# Side-chain replacements in a nanobody designed against SATB2

The target was the human DNA-binding protein SATB2.

Target sequence: GSSGSSGPRSRTKISLEALGILQSFIHDVGLYPDQEAIHTLSAQLDLPKHTIIKFFQNQRYHVKHSGPSSG

Starting nanobody, numbered sequentially along the chain: EVQLQASGGGLVQAGGSLRLSCAASGSGLRTYPMAWYRQSPGKERELVAKSYGGVNKEADSVKGRFTISNDAAKNTVDLQMNSLKPEDTAVYYCNALYSALVGGKRVGSAVWGQGTQVTVSS

Predicted starting complex, target first:
Amino acid sequence: GSSGSSGPRSRTKISLEALGILQSFIHDVGLYPDQEAIHTLSAQLDLPKHTIIKFFQNQRYHVKHSGPSSG
Amino acid sequence: EVQLQASGGGLVQAGGSLRLSCAASGSGLRTYPMAWYRQSPGKERELVAKSYGGVNKEADSVKGRFTISNDAAKNTVDLQMNSLKPEDTAVYYCNALYSALVGGKRVGSAVWGQGTQVTVSS
């Protein structure tokens, strides 16, 4: 058998550029995007909306669990 | 409410230059992540350049010819277009992501400007 790319299951398509845009959104705008913001991010990053939604859910979770514990 | 005003489009000969400008206005003006997109006839809208948190990036198709610059204090973003080619002909749109207080909560949203036509002739 020939596995051309040796593993089509790769999920590393989230580019550093896309991550940077999402981090800039959090810094400048916040953790609570509405439908319009999610639409815009999806188009800018060429990512499914559910991926964007999940990213922000994870970020909100991490913020709550890693708050100012290292005061 | 945030509004975007795009300007600077027009007709220019190949090899020429244009400078597009996009200004964000509205109550509670703040620094916004802003970007330029374009849409050519028969094609989908594509990202041309973005300016987020002091990081400026241009798309590979225009790298070296277009330069995005922003003034975060004034909430403007400009696109300097040099060495224009007929394939740069498109409607150029600016876009901003912004935050607003809704019921006391910070909510992130987005706004698009009206397009400005850029036409590059031979």

All structures and binding effects described here came from computation, not from experiment.

## The CDR3 and CDR1 loops

The first trial combined R106D and S109N in CDR3, and was predicted to impair binding relative to the starting design. The binder's R106 had only grazed target D28 and V29, while S109 had hydrogen-bonded to target D34. The variant had no reliable pose. An aspartate near D28 may have been repelled, but a disturbed bond to D34 could also have contributed.

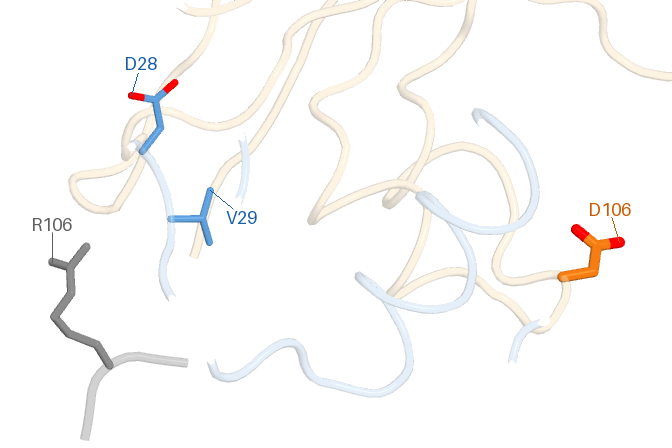
R106D near target D28 and V29, overlaid on the earlier pose, with the old side chain gray, the new one orange and target residues blue. Throughout, dashed lines are the polar contacts of just the one model drawn; the text counts only contacts that most of the models share.

T31I, in CDR1, was predicted to improve binding and became the reference, the design on which further replacements were made. Neither threonine nor isoleucine touched the target consistently, but the pose shifted. The binder's R30 gained a salt bridge with target D28, and its Y32 packed on target S24. In exchange, CDR3 lost the packing of S99 on target V29 and the backbone hydrogen bonds of G108. The benefit was presumably indirect, arising from how CDR1 sat against the target.

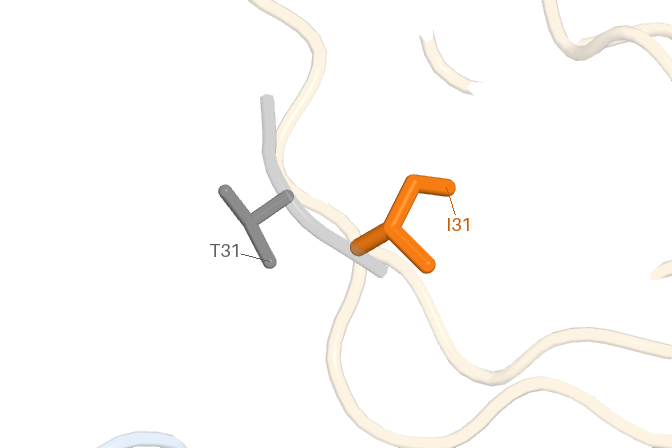
T31I, with the old binder overlaid on the new pose and no target residue near enough to draw.

A large impairment of binding was predicted for N95D with S109G. These CDR3 positions had made hydrogen bonds to target Q44 and D34, respectively, and no dependable pose remained. Aspartate lacks the donor group of asparagine, and glycine has no hydroxyl, so either replacement could have removed a polar anchor.

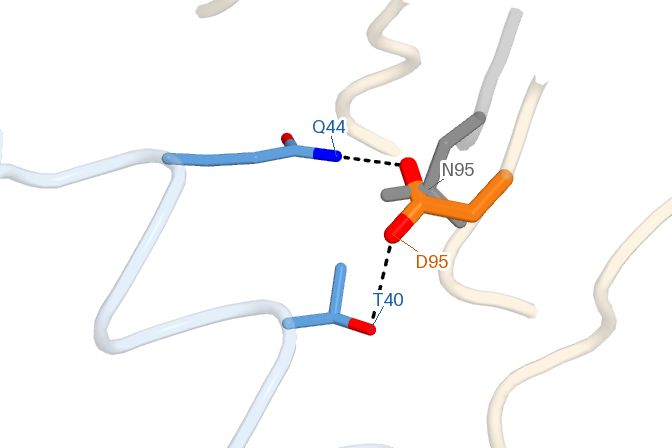
N95D beside target T40 and Q44.

Y32W together with R106Q was also predicted to impair binding strongly. The binder's Y32 had packed on target S24, F25 and D28 and hydrogen-bonded to D28. Tryptophan retained only S24 and F25, while Q106 traded packing on D28 for a hydrogen bond to the target's V29 backbone. The pose moved, and binder residues 33 to 35 lost contacts with target Q44. A new salt bridge from K57 to target E17 evidently did not compensate.

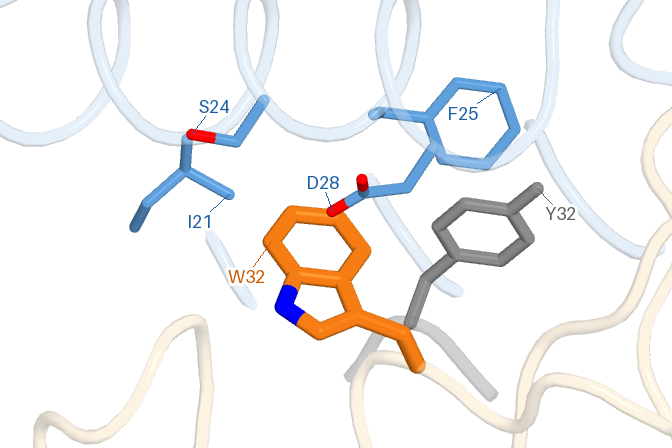
Y32W among target I21, S24, F25 and D28, with the old binder overlaid on the new pose.

The next trial paired R30T with Y32F, and was predicted to impair binding. Threonine scarcely reached target D28, where arginine had formed a salt bridge. Phenylalanine still packed on D28 but had no hydroxyl to bond with it, and no longer packed on target S24 or F25. Salt bridges to target D46 also disappeared. Losing both polar links to D28 was a plausible cause, though their shares could not be separated.

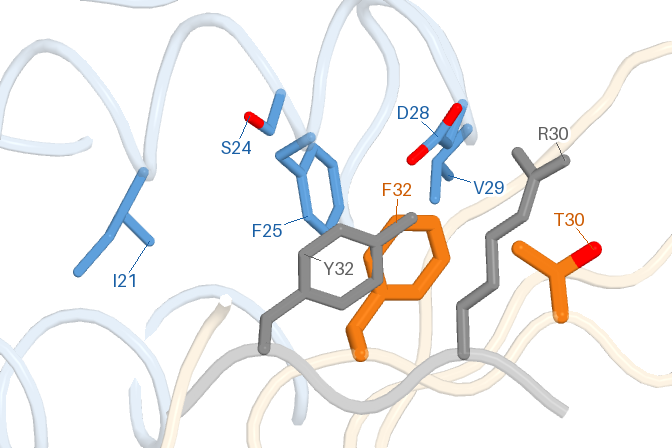
R30T and Y32F near target S24, F25 and D28.

## CDR2 and the start of CDR3

For Y52L with S109N, the prediction was a severe impairment of binding. Y52, in CDR2, had lain across target E17, A18, I21, Q44 and L45, and the variant could not be placed with confidence. Leucine probably could not cover a patch that suited a broad aromatic ring. However, S109N had also been present when the pose was lost in the first trial, so it remained a suspect.

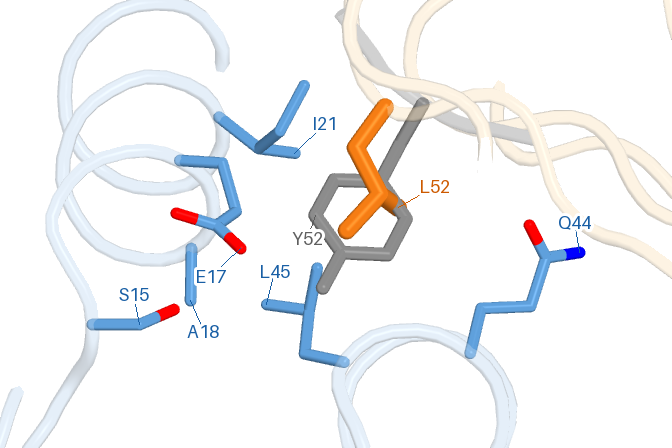
Y52L against target E17, A18, I21, Q44 and L45.

Four replacements, G53N, N95Q, L97N and S109H, were together predicted to impair binding. The binder's L97 had packed on target F25, A37 and L41, whereas asparagine kept only F25, as might be expected of a polar group on a hydrophobic surface. Q95 and H109 preserved hydrogen bonds to target Q44 and D34, respectively, and N53 merely brushed the target. The pose also shifted, again costing binder residues 33 to 35 their contacts with Q44.

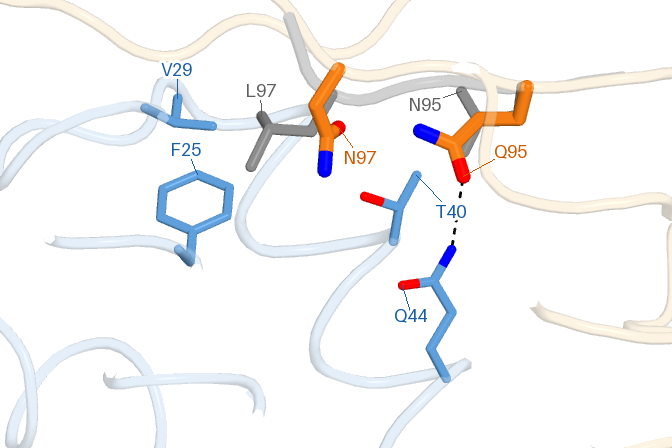
L97N and N95Q near target F25, V29, T40 and Q44, with the old binder overlaid on the new pose.

On its own, Y98E in CDR3 was predicted to impair binding sharply. The tyrosine had made only glancing contact with target F25, yet glutamate left no credible pose. That contact did not explain so large an effect. The ring may have supported the loop, or the added negative charge may have been unwelcome near an acidic target surface.

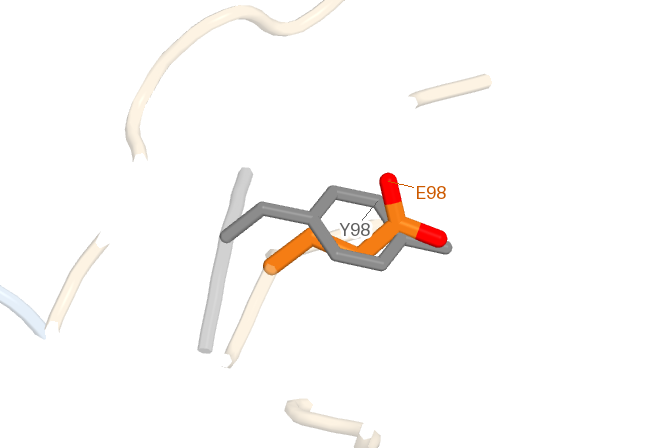
Y98E overlaid on the earlier pose, with no target residue near enough to draw.

P33A in CDR1 with N56T in CDR2 was predicted to improve binding, and the pair was carried into the reference. Alanine packed on target Q44 just as proline had, and position 56 had no stable target contact before or after. The contacts therefore offered no explanation, although removing proline may have let the CDR1 backbone settle more comfortably.

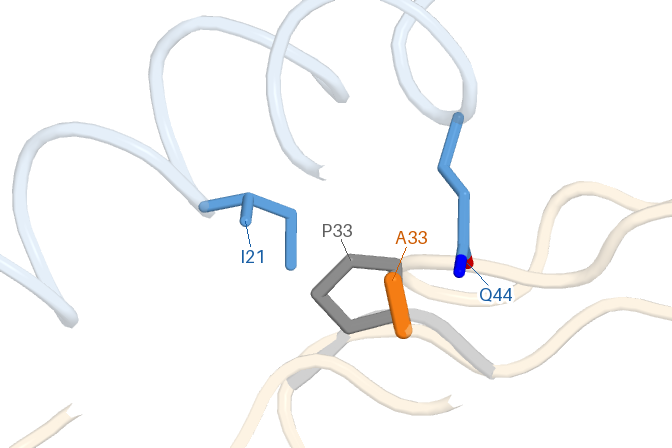
P33A beside target I21 and Q44.

Introducing Y52E and L97K was predicted to impair binding greatly, and left no reliable pose. The tyrosine had covered the target patch around I21 and L45, and the leucine had packed on target F25, A37, T40 and L41. Both replacements put a charge where a largely nonpolar side chain had been, and burying such charges without good partners was probably costly.

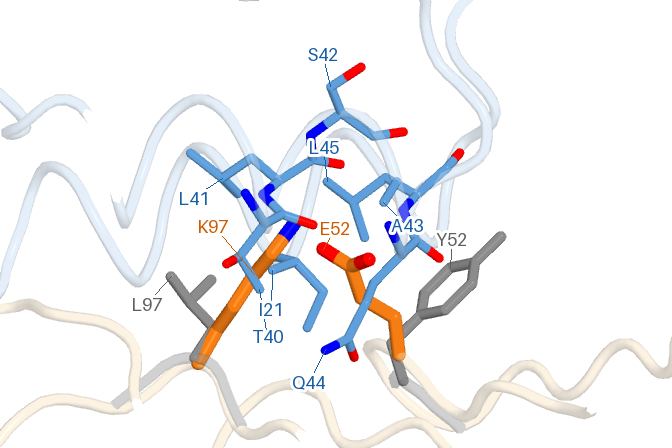
Y52E and L97K overlaid on the earlier pose, near target I21, T40, L41, Q44 and L45.

## Around target Q44 and E17

Binding was predicted to improve with M34L, A35G, G54T and T56R, and all four entered the reference. In CDR1, L34 kept methionine's backbone hydrogen bond to target Q44, and G35 made another where alanine had only packed. Removing the methyl group may have let Q44 approach the main chain. In CDR2, T54 gained backbone and side-chain hydrogen bonds to target E17, while R56 stayed out of steady contact. Nearby, the binder's N95 gained a hydrogen bond to target T40 as L97 stopped packing on it. No single replacement could be credited.

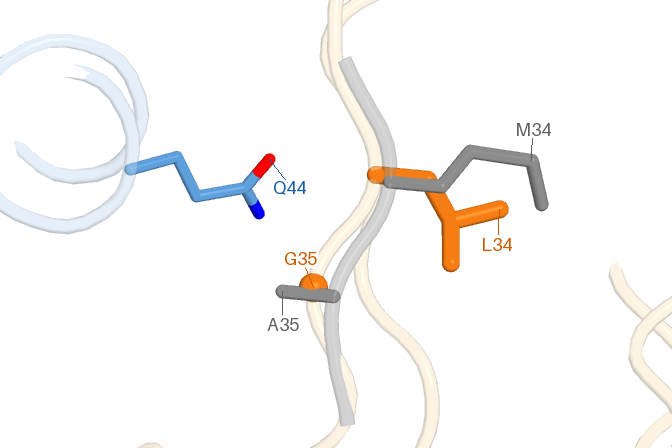
M34L and A35G beside target Q44.

Y32I combined with T54H was predicted to impair binding substantially. Isoleucine packed on target I21 and F25 but gave up S24 and D28, and histidine lost both of threonine's hydrogen bonds to target E17. Like tryptophan and phenylalanine before it, isoleucine failed to keep the hydrogen bond to D28. This suggested that the tyrosine hydroxyl mattered, although each of those variants carried a second replacement.

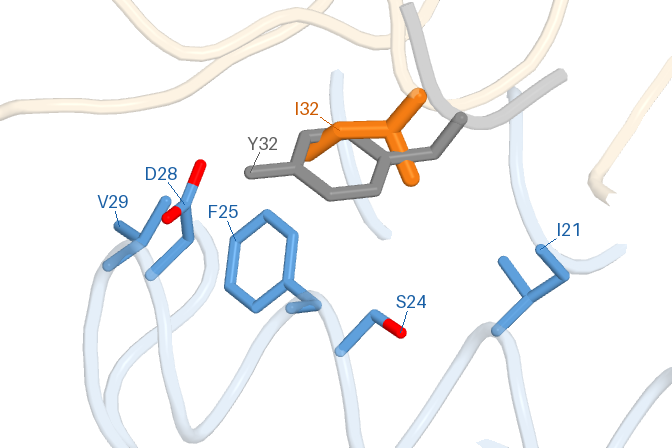
Y32I among target I21, S24, F25, D28 and V29.

The prediction for T54L with R106D was a marked impairment of binding. T54 had been bonded to target E17 and R106 had packed on target D28, but the variant had no trustworthy pose. Leucine offered no side-chain hydrogen bond, and aspartate again brought like charges together. Both trials containing R106D had now lost the pose, consistent with repulsion but not proof of it.

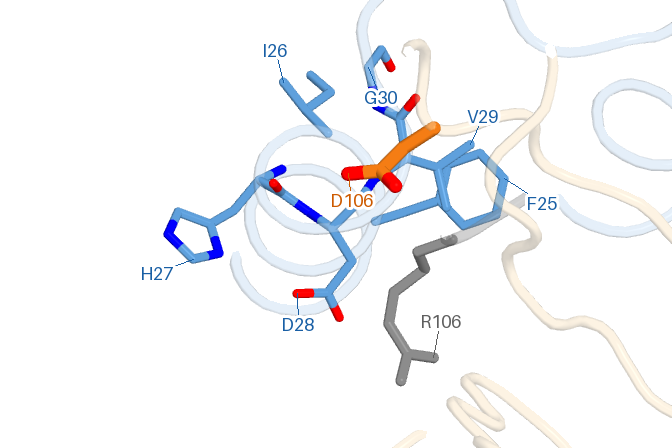
R106D overlaid on the earlier pose, near target F25, D28 and V29.

A33T and G53S were jointly predicted to improve binding, and this variant became the reference. T33 kept alanine's packing on target Q44 and added a hydrogen bond, while the binder's framework Y37 gained another to the same residue. S53 packed on target E17, which glycine had hardly touched. T54 lost its side-chain hydrogen bond to E17, so that bond appeared dispensable. The gain may have come from surrounding Q44 more fully, since its amide can both donate and accept hydrogen bonds.

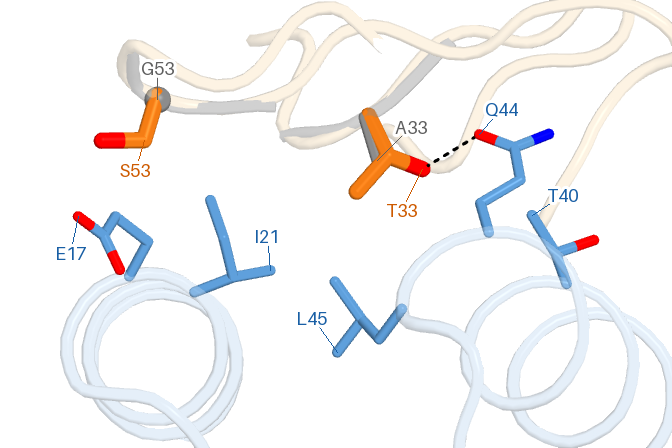
A33T and G53S with target E17, I21, Q44 and L45.

G35Y with Y52A was predicted to impair binding heavily. Of the broad patch that Y52 had covered, alanine reached only target I21. Y35 packed on target Q44 and bonded to its backbone, but glycine's backbone hydrogen bond went, as did the bond from L34, the bond from Y37 and the packing of T33. The variant thus seemed to crowd one site while leaving its neighbor underfilled.

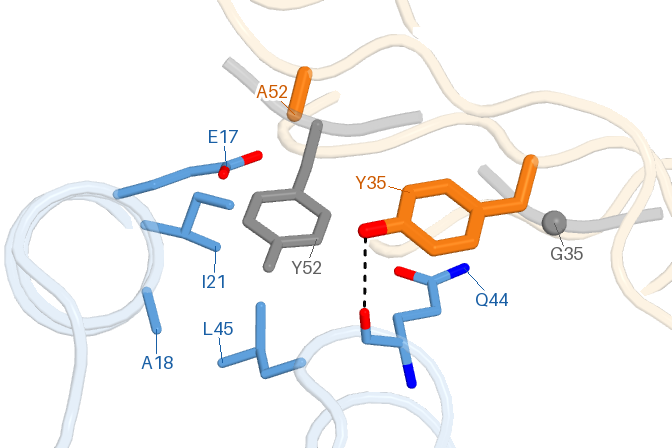
G35Y and Y52A near target E17, A18, I21, Q44 and L45.

## CDR3 along the target helices

The pair G108V and S109L was predicted to impair binding considerably. V108 packed on target F25, which glycine had only skimmed, but L109 lost serine's hydrogen bond to target D34 and barely met target T40. The pose shifted, pulling the binder's Y32 off F25 and T33 off Q44. The added hydrophobic bulk apparently displaced better contacts than it made.

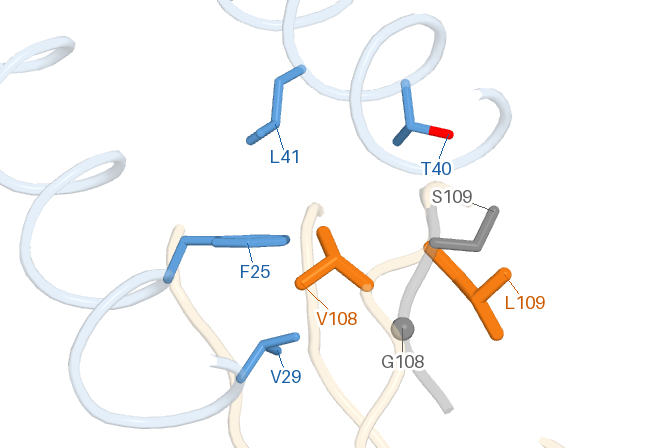
G108V and S109L near target F25, V29, T40 and L41, with the old binder overlaid on the new pose.

N95Y alone was predicted to impair binding. Asparagine had hydrogen-bonded to target T40 and Q44, also engaging Q44 through a backbone bond. Tyrosine bonded to and packed on T40 but lost Q44, and the binder's T33, L34 and G35 lost their hydrogen bonds to Q44 too. Together with the aspartate and glutamine variants, this suggested that a short, neutral amide fitted the network best.

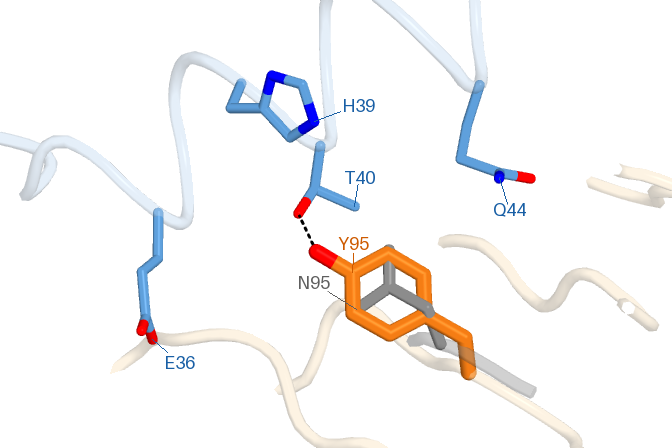
N95Y beside target E36, H39, T40 and Q44.

With L97P, binding was predicted to be much impaired. Leucine had packed on target F25, A37 and L41, and proline gave no convincing pose. It probably lacked the reach to fill that surface, and may also have distorted the CDR3 backbone. Asparagine and lysine had likewise accompanied poorer predictions here, but only this trial isolated the position.

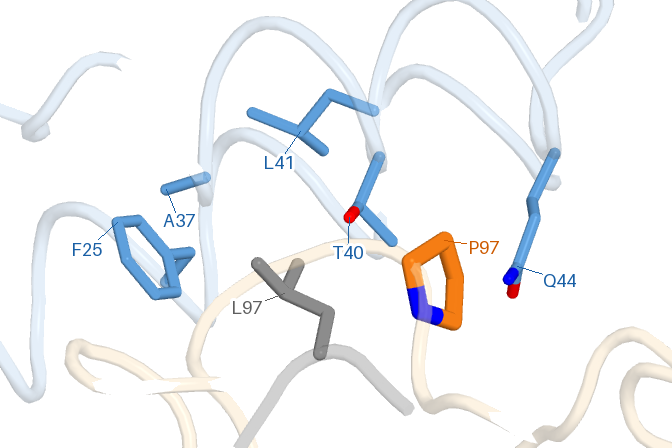
L97P overlaid on the earlier pose, near target F25, A37, T40 and L41.

## The complex as a whole

The best design overall was the reference established by A33T and G53S. Relative to the start, it carried T31I, P33T, M34L, A35G, G53S, G54T and N56R. It was predicted to bind far better than the starting design, with a confidently modelled interface.

Final sequence: EVQLQASGGGLVQAGGSLRLSCAASGSGLRIYTLGWYRQSPGKERELVAKSYSTVRKEADSVKGRFTISNDAAKNTVDLQMNSLKPEDTAVYYCNALYSALVGGKRVGSAVWGQGTQVTVSS

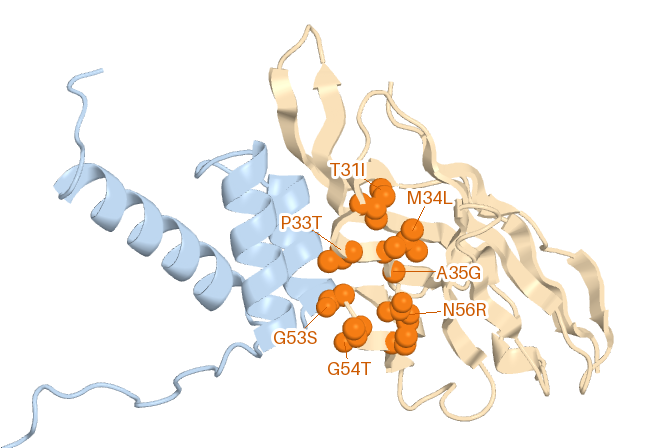
The final complex, with the target pale blue, the binder pale orange and side chains that differ from the start as orange spheres.

The predictions favored a binder that enclosed target Q44 in hydrogen bonds, using a small hydroxyl side chain at 33, the backbone at 34 and 35, Y37 and the short amide of N95. Glycine at 35 appeared to leave room for this arrangement. On either side, they favored a broad aromatic at 52 over target A18, I21 and L45, and leucine at 97 against target F25, A37 and L41.

At the acidic edges, the preferred designs had R30, Y32 and R106 at target D28, a small polar S53 at target E17, and S109 bonded to target D34. Isoleucine at 31 and tyrosine at 98 were also favored despite little direct contact. The predictions argued against acidic side chains at 95, 98 and 106, against charged or smaller residues at 52 and 97, and against extra bulk at 35, 95, 108 and 109, though many of these preferences rested on replacements made in combination.